# Nanobody substitutions against a DUF6912 family protein

The target is a DUF6912 family protein from Gleimia hominis.

Target sequence: MRVFLPITAQELQLSTPPQREYYAPKADATGAADQEIAEYEATMEACLASLELIRDRGDFTRRCVLAVDLPNQGPIQWSDVVAILIDDPHVSSLVNAACQAQTQDAADKAVAALYNHLPLWYDISERERLIYQVGADL

Starting nanobody: EVQLVESGGGLVQAGGSLGLSCSASGLTVRFNYMGWYRQAPGKQREFVARIGIAGGTTYADTVKGRFTISRDNAKNTVYLQMNSLKPEDTAVYYCSSRTFFFEDYWGQGTLVTVSS

Computed backbone of the complex, before any changes:
């Protein structure tokens, strides 16, 4: 079963993925279009959770989500990850605006701007390259 | 200040229908996850329905096929259409919102009583 695990960009370098709440497409979907909407909603929930992690921890202003094929047993490993979804660097100012919002109305507007900027999909084989790029931004 | 205000509760006979509304202020329904929960006397609050940002809907197994969540973004309002009501649907129904980094918000609730 494919699920979406929220992380921060800094967490890409961890020896194992963080073990935390993840988001799965809802079982109510009955058609291909409904399944696409369900996957999109799960991805967006994970993106919102990543944004919360960034704000709470003060991490890099790039949302990051792992697409994971859940293992039958045990904790999630990097070998269970099929893709990394991470914000384009040009989105970082919008992510920062969301993290700095002082009212719910301001947060709603900042998050709405982010809904037009889905994180980019990278195959898991690009993990080491992405770690280097994030580290170079320090 | 965020407020969620439910309306439309009341007494209805089993097999009947009832529509609930949740009017939001201080947040934008379109950009937040909105849902309905219910609490029967002596029981824990339970999930009923949720609508996501793209319009994807999720229902508790006990209400699938009978209840429909929807929203009107122009009115900043979420609805719960309840059909084929049963006595076990009797509860206080709460509108809820999960928002970015502010607390989850809850309405005060609206009572639905389904008589046999």
């Amino acid at each position: 079963m494919r699920v979406f695990l929220p992380i921060t960009a800094q967490e890409l370098q961890l020896s194992t993925p963080p073990q935390r709440e993840y988001y799965a497409p809802k079982a109510d979907a009955t058609g291909a279009a409904d399944q696409e909407i369900a996957e999109y909603e799960a991805t967006m929930e994970a993106c919102l959770a990543s944004l919360e992690l960034i704000r709470d921890r003060g991490d890099f202003t790039r949302r990051c989500v792992l697409a994971v094929d859940l293992p039958n047993q045990g904790p999630i490993q990097w070998s269970d990850v099929v893709a990394i979804l991470i914000d384009d660097p040009h989105v970082s100012s919008l992510v920062n605006a969301a993290c700095q919002a002082q009212t719910q109305d301001a947060a709603d507007k900042a998050v709405a701007a982010l809904y037009n900027h889905l994180p980019l999909w990278y195959d898991i084989s690009e993990r080491e390259r992405l770690i280097y790029q994030v580290g170079a931004d320090l | 200040e965020v407020q969620l205000v439910e309306s439309g509760g009341g007494l209805v006979q089993a097999g009947g229908s009832l529509g609930l509304s949740c009017s939001a202020s201080g947040l934008t329904v379109r950009f937040n996850y909105m849902g309905w929960y219910r609490q029967a006397p002596g029981k824990q609050r339970e999930f009923v329905a949720r609508i996501g940002i793209a319009g994807g809907t999720t229902y508790a197994d006990t209400v699938k096929g009978r209840f429909t969540i929807s929203r009107d973004n122009a009115k900043n309002t979420v609805y719960l259409q309840m059909n084929s009501l049963k006595p076990e649907d009797t509860a206080v129904y709460y509108c809820s919102s999960r928002t970015f980094f502010f607390e989850d918000y809850w309405g005060q609730g609206t009572l639905v009583t389904v008589s046999s």

All structures and binding outcomes here come from computational prediction, not from measurement.

## F31Y/G52L/F100L

The variant F31Y/G52L/F100L (numbered sequentially along the chain) comes out ahead of the starting design in the prediction. In CDR2, Gly52 hardly reaches the target, whereas Leu52 rests against target Glu45. In CDR1, Tyr31 lies on target Val111 and Ala112, giving up the phenylalanine's contacts with Asp108 and Tyr115. In CDR3, Leu100 keeps the same target partners, Leu48 and Glu52. The added packing at position 52 may help, but credit cannot be divided. All three substitutions carry forward as the current lead.

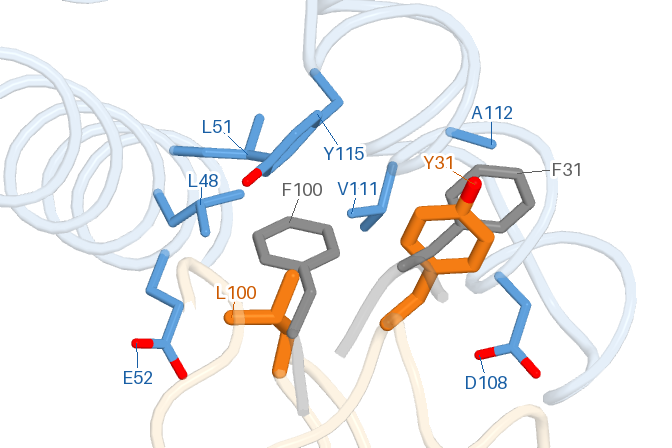
F100L and F31Y, with old side chains in gray, new ones in orange, and target residues including Leu48, Glu52 and Val111 in blue. Throughout, dashed lines are the polar contacts of just the one model drawn; the text goes by what most predictions agree on, which may be fewer bonds.

## A54F

A54F puts the design far ahead in the prediction. The binder's Ala54 meets only target Glu41 and Glu45, while the phenylalanine also reaches Met44, Leu48 and Tyr115 and keeps the backbone hydrogen bond to Glu45. The ring probably covers a hydrophobic patch that a methyl group leaves exposed. Binder Tyr31 also settles against target Asp108 and Tyr115. This variant becomes the current lead.

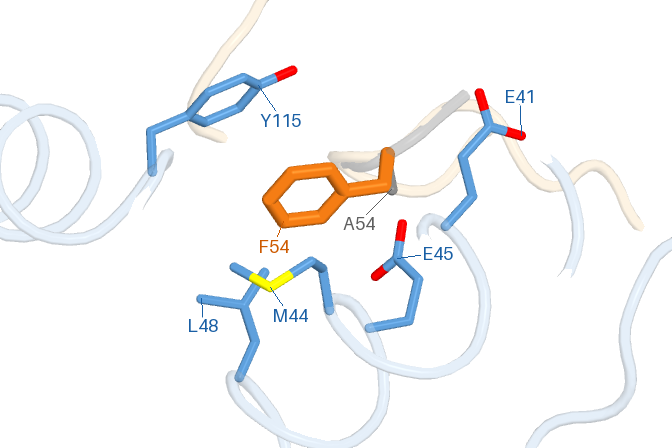
A54F beside target Glu41, Met44, Glu45, Leu48 and Tyr115.

## Y31I/R98Y/L100M

With Y31I/R98Y/L100M, the prediction falls far behind the current lead. The binder gives up Tyr31's aromatic ring, Arg98's salt bridge to target Glu52, and Leu100's branched shape against target Leu51 and Val111. The variant has no reliable placement, so its new contacts are unknown.

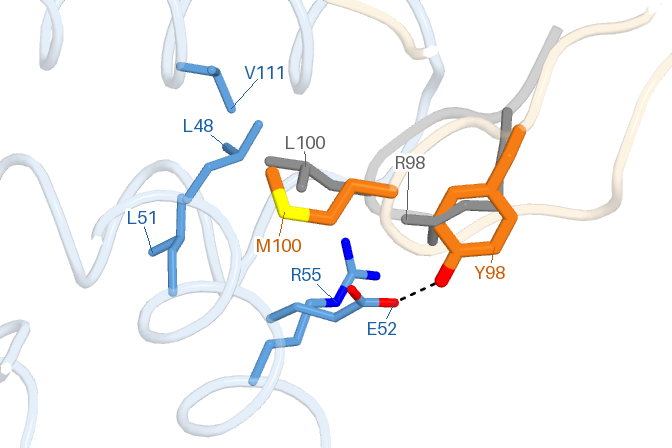
L100M and R98Y with target Leu48, Leu51, Glu52, Arg55 and Val111.

## N32R/R98Y

N32R/R98Y also comes out far behind, with no trustworthy predicted complex. In the current lead, binder Asn32 hydrogen-bonds to target Gln104 and Asp108, an arrangement a much longer arginine may not fit. R98Y again removes the charge facing target Glu52, making it a shared suspect, though it is never tested alone.

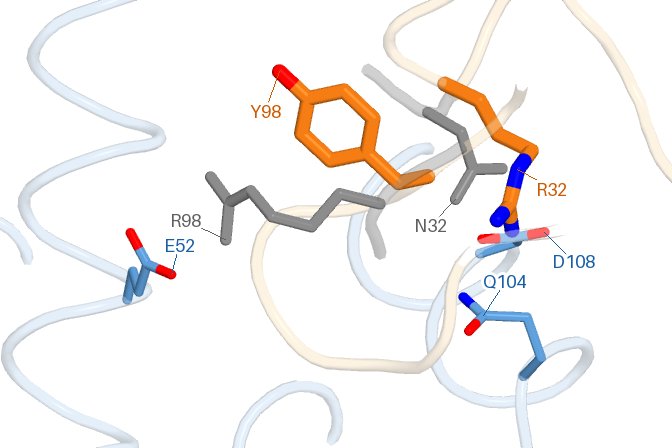
N32R and R98Y with target Glu52, Gln104 and Asp108.

## L27K/Y31L/Y33H

The prediction places L27K/Y31L/Y33H far behind. Binder Lys27 trades packing on target Gln104 for a salt bridge to Asp105, and binder His33 stays as peripheral as the tyrosine. Binder Leu31 retains only target Tyr115, losing Asp108, Val111 and Ala112. The new charge pair apparently cannot make up for the lost coverage of this helix.

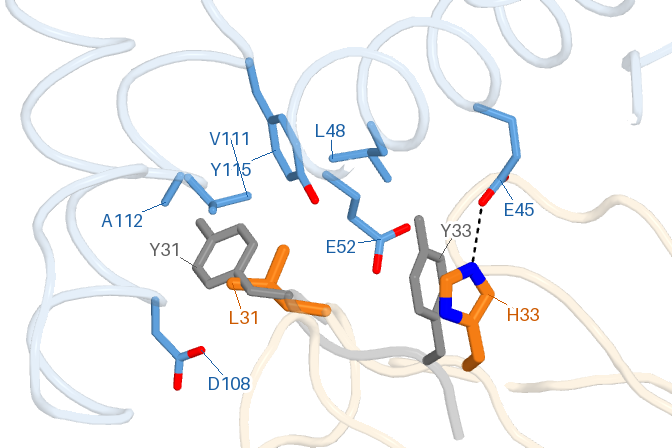
Y31L and Y33H among target residues including Glu45, Asp108, Val111 and Tyr115.

## T99S/F101L

T99S/F101L comes out ahead in the prediction. Like the phenylalanine, binder Leu101 touches target Arg55 and Ala107, but it exchanges target Ala101 for Leu51 and Ala98 and adds a backbone hydrogen bond to Arg55. Binder Ser99 only grazes target Gln104, where threonine packed. Leucine may sit better in this largely nonpolar pocket, although neither substitution is isolated. Both join the current lead.

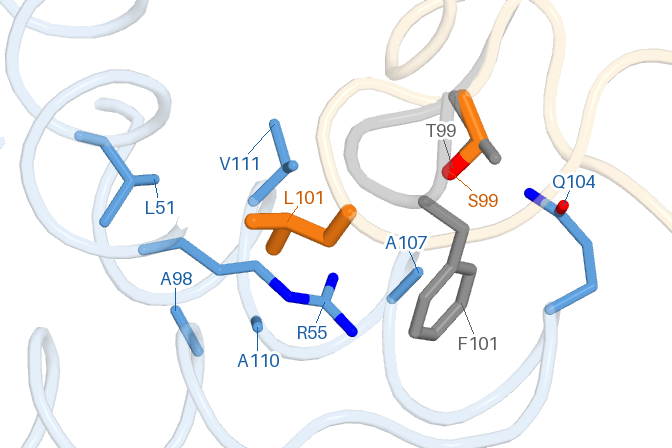
F101L and T99S near target Leu51, Arg55, Ala98, Gln104 and Ala107.

## S99T/L100K/L101M

S99T/L100K/L101M lands far behind in the prediction. Binder Thr99 hydrogen-bonds to target Gln104, and binder Lys100 forms a salt bridge with target Glu52 while leaving Leu48 and Leu51. The methionine reaches target Cys99 but loses Ala98 and Ala107. The polar gains seem a poor exchange for the two leucines' hydrophobic packing.

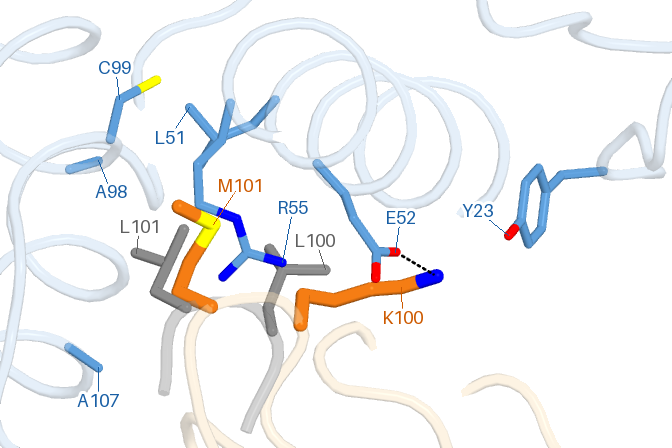
L101M and L100K with target residues including Leu51, Glu52, Arg55 and Cys99.

## G56R

G56R comes out about level with the current lead in the prediction. Where glycine only skims target Glu45, arginine lies against target Tyr23 and hydrogen-bonds to the backbone of Ala24. Binder Leu52 loses its own contact with Tyr23, so gains and losses may cancel. The glycine stays.

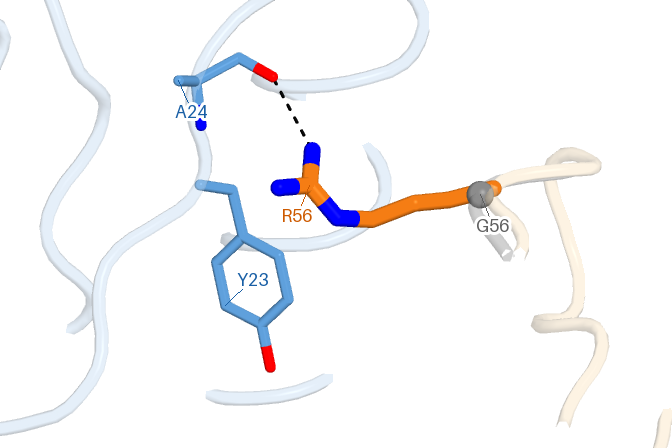
G56R beside target Tyr23 and Ala24.

## L52T/F54V/F102L

For L52T/F54V/F102L, the predicted result is far behind. Binder Val54 cannot reach target Leu48 or Tyr115 as the ring does. Binder Thr52 hydrogen-bonds to target Glu45 but leaves Tyr23, while binder Leu102 keeps the old contacts and adds target Ala107. Shrinking position 54 is a plausible cause, given the effect of A54F, but the other substitutions may contribute.

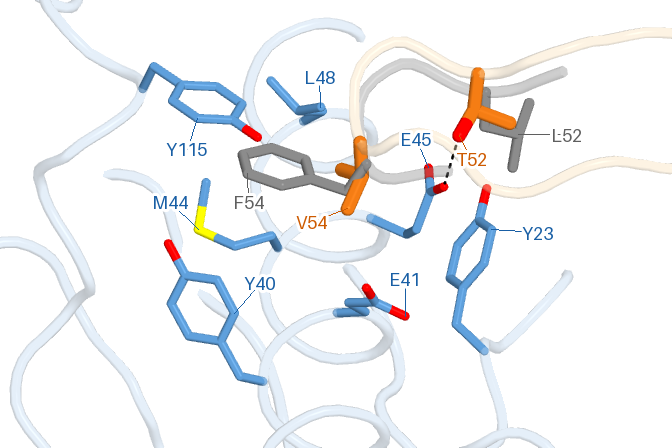
F54V and L52T near target Tyr23, Met44, Glu45, Leu48 and Tyr115.

## Y33K

Y33K leaves the prediction essentially unchanged. The binder's tyrosine makes little contact, whereas lysine forms a salt bridge with target Glu52. However, binder Arg98 loses its bridge to that same glutamate, and binder Leu100 loses some packing. One positive partner seems simply to replace another, and the substitution is not kept.

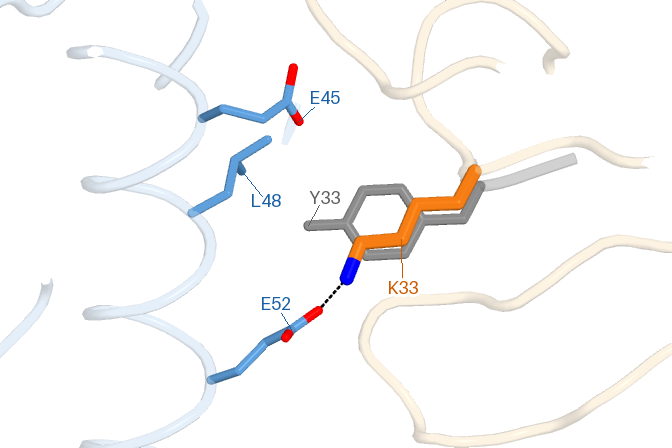
Y33K with target Glu45, Leu48 and Glu52.

## L52N

On its own, L52N drops the design far behind in the prediction. Asparagine hydrogen-bonds to target Glu45 but gives up leucine's packing there and on Tyr23. The backbones of binder Ile53 and Phe54 also lose their hydrogen bonds to Glu45. A polar side chain here may compete with the loop's backbone for the glutamate. The Thr52 variant, which likewise loses the Ile53 bond, fits that reading.

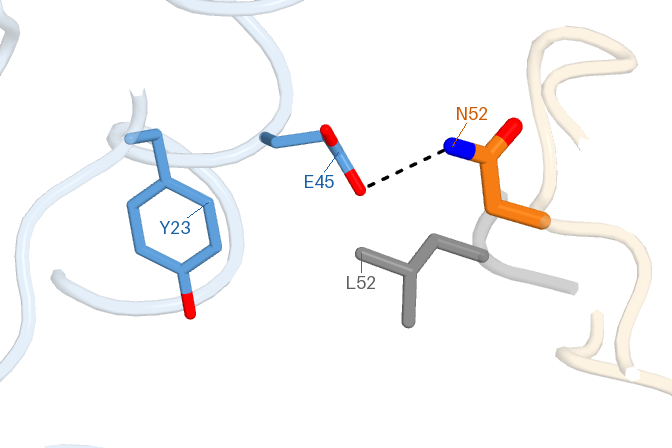
L52N beside target Tyr23 and Glu45.

## L101W

L101W comes out behind in the prediction. Tryptophan keeps leucine's packing partners, adds target Ala101, Ala110 and Val111, and hydrogen-bonds to the backbone of Ala98. The backbone bond to target Arg55 passes to binder Leu100, which loses target Leu51. Crowding is possible, but the contacts do not clearly explain the result.

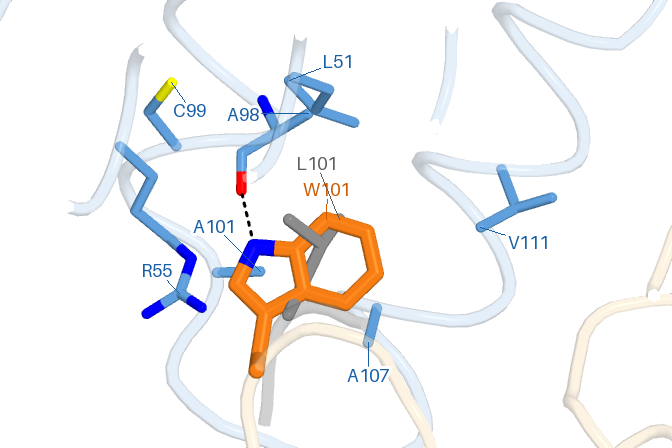
L101W among target residues including Leu51, Arg55, Ala98 and Val111.

## L27F/F54L/Y105K

L27F/F54L/Y105K finishes far behind, and the prediction gives no dependable binding mode. In the current lead, binder Leu27 rests on target Gln104, which binder Tyr105 only brushes. Losing the broadly engaged ring of binder Phe54 looks costly, but its effect cannot be separated from the others.

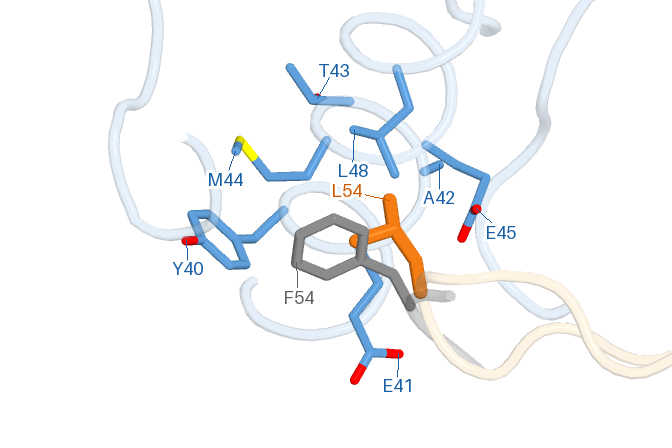
F54L, with the variant laid onto the earlier design's pose, near target Glu41, Met44, Glu45 and Leu48.

## I53P/R98Y

The prediction puts I53P/R98Y far behind. Binder Pro53 still touches target Leu48 but loses Tyr115 and the backbone hydrogen bond to Glu45, as expected for a residue with no amide hydrogen. Binder Tyr98 finds no stable contact to replace arginine's salt bridge to target Glu52. Either loss could matter.

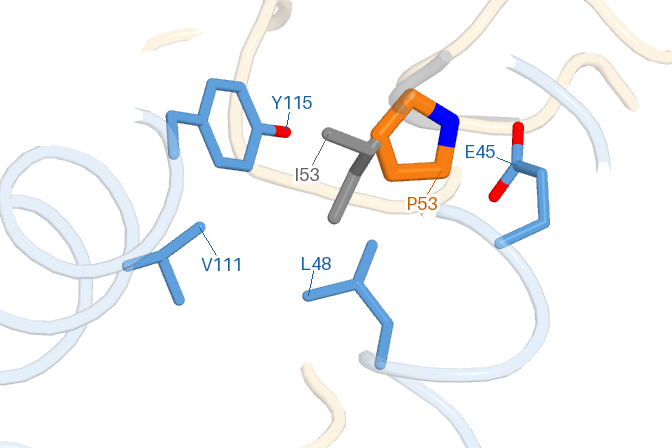
I53P with target Glu45, Leu48, Val111 and Tyr115.

## L27H

With L27H, the variant comes out behind in the prediction. Histidine lies against target Gln104 just as leucine does, and binder Ser99 and Leu100 even gain hydrogen bonds. These contacts leave the setback unexplained.

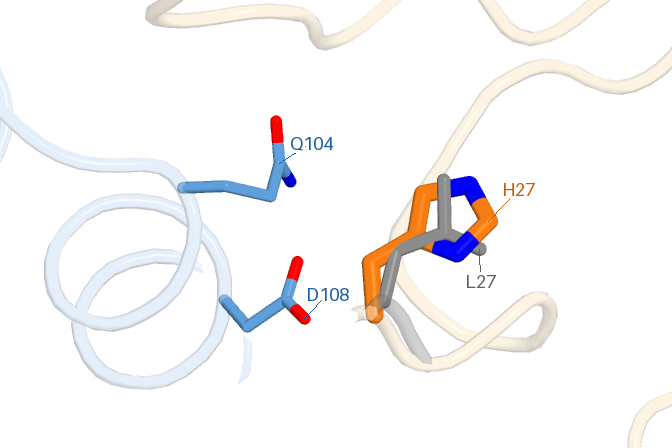
L27H beside target Gln104 and Asp108.

## L27G/L52K/L101Q

L27G/L52K/L101Q ends up far behind in the prediction and cannot be placed with confidence. It removes binder leucines that cover separate target sites: Gln104, Tyr23 with Glu45, and the pocket around Leu51. Losing that nonpolar surface all at once probably leaves too little to hold the modelled complex together.

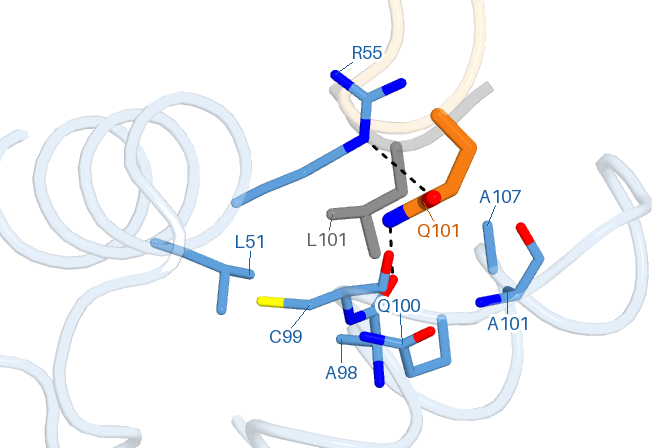
L101Q with target residues including Leu51, Arg55, Ala98 and Ala107.

## L27R/T28V/Y31F

L27R/T28V/Y31F comes out far behind in the prediction, and the binder shifts on the target. Binder Arg27 sits near target Arg55, a likely repulsion, instead of packing on Gln104. Position 28 swaps its backbone bond from target Asp108 to Arg55, and binder Phe31 holds none of tyrosine's contacts steadily. The starting design also has Phe31 in contact, so the missing hydroxyl alone is an unlikely explanation.

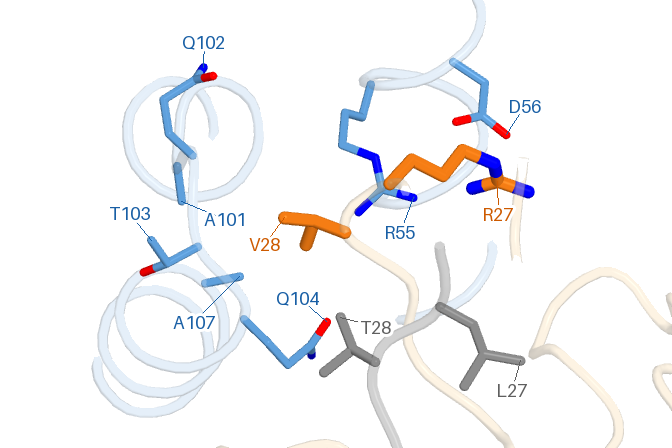
T28V and L27R, with the old binder laid onto the new pose, near target Arg55, Thr103 and Gln104.

## What this target wants from a binder

The best design carries F31Y/G52L/A54F/T99S/F100L/F101L. It comes out far ahead of the start, with a confidently predicted interface.

Final sequence: EVQLVESGGGLVQAGGSLGLSCSASGLTVRYNYMGWYRQAPGKQREFVARILIFGGTTYADTVKGRFTISRDNAKNTVYLQMNSLKPEDTAVYYCSSRSLLFEDYWGQGTLVTVSS

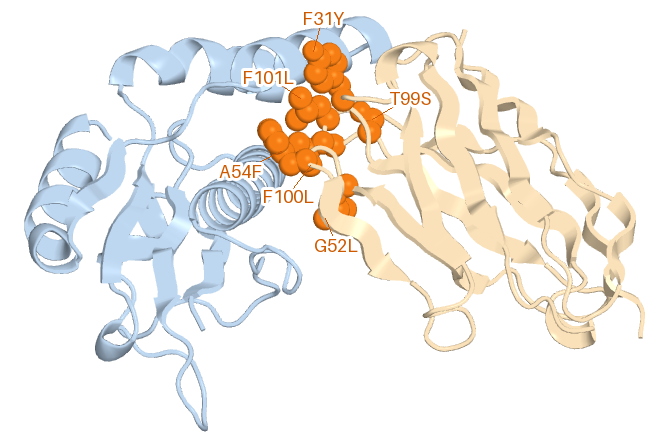
The final complex, with the target in pale blue, the binder in pale orange and side chains that differ from the start as orange spheres.

The predictions favor hydrophobic packing across the target's helices, despite their many acidic residues. The clearest evidence is in the binder's CDR2: phenylalanine at 54 to reach target Met44, Leu48 and Tyr115, leucine at 52, and a backbone at 53 and 54 free to hydrogen-bond with target Glu45.

In CDR3, the favored design has leucines at 100 and 101 around target Leu51, Phe102 along target Gln102 to Gln104, and Arg98 facing target Glu52. In CDR1, it has Leu27 on target Gln104, Tyr31 along the helix from target Asp108 to Tyr115, and hydrogen bonds from binder Thr28 and Asn32. Most of these preferences are less certain because they rest on combined substitutions.

The predictions argue against a polar side chain at binder position 52, tryptophan at 101, histidine at 27 and, more tentatively, proline at 53. Extra positive charge at 33 or 56 brings no predicted gain, and variants that trade existing packing for a new salt bridge do no better and can do far worse.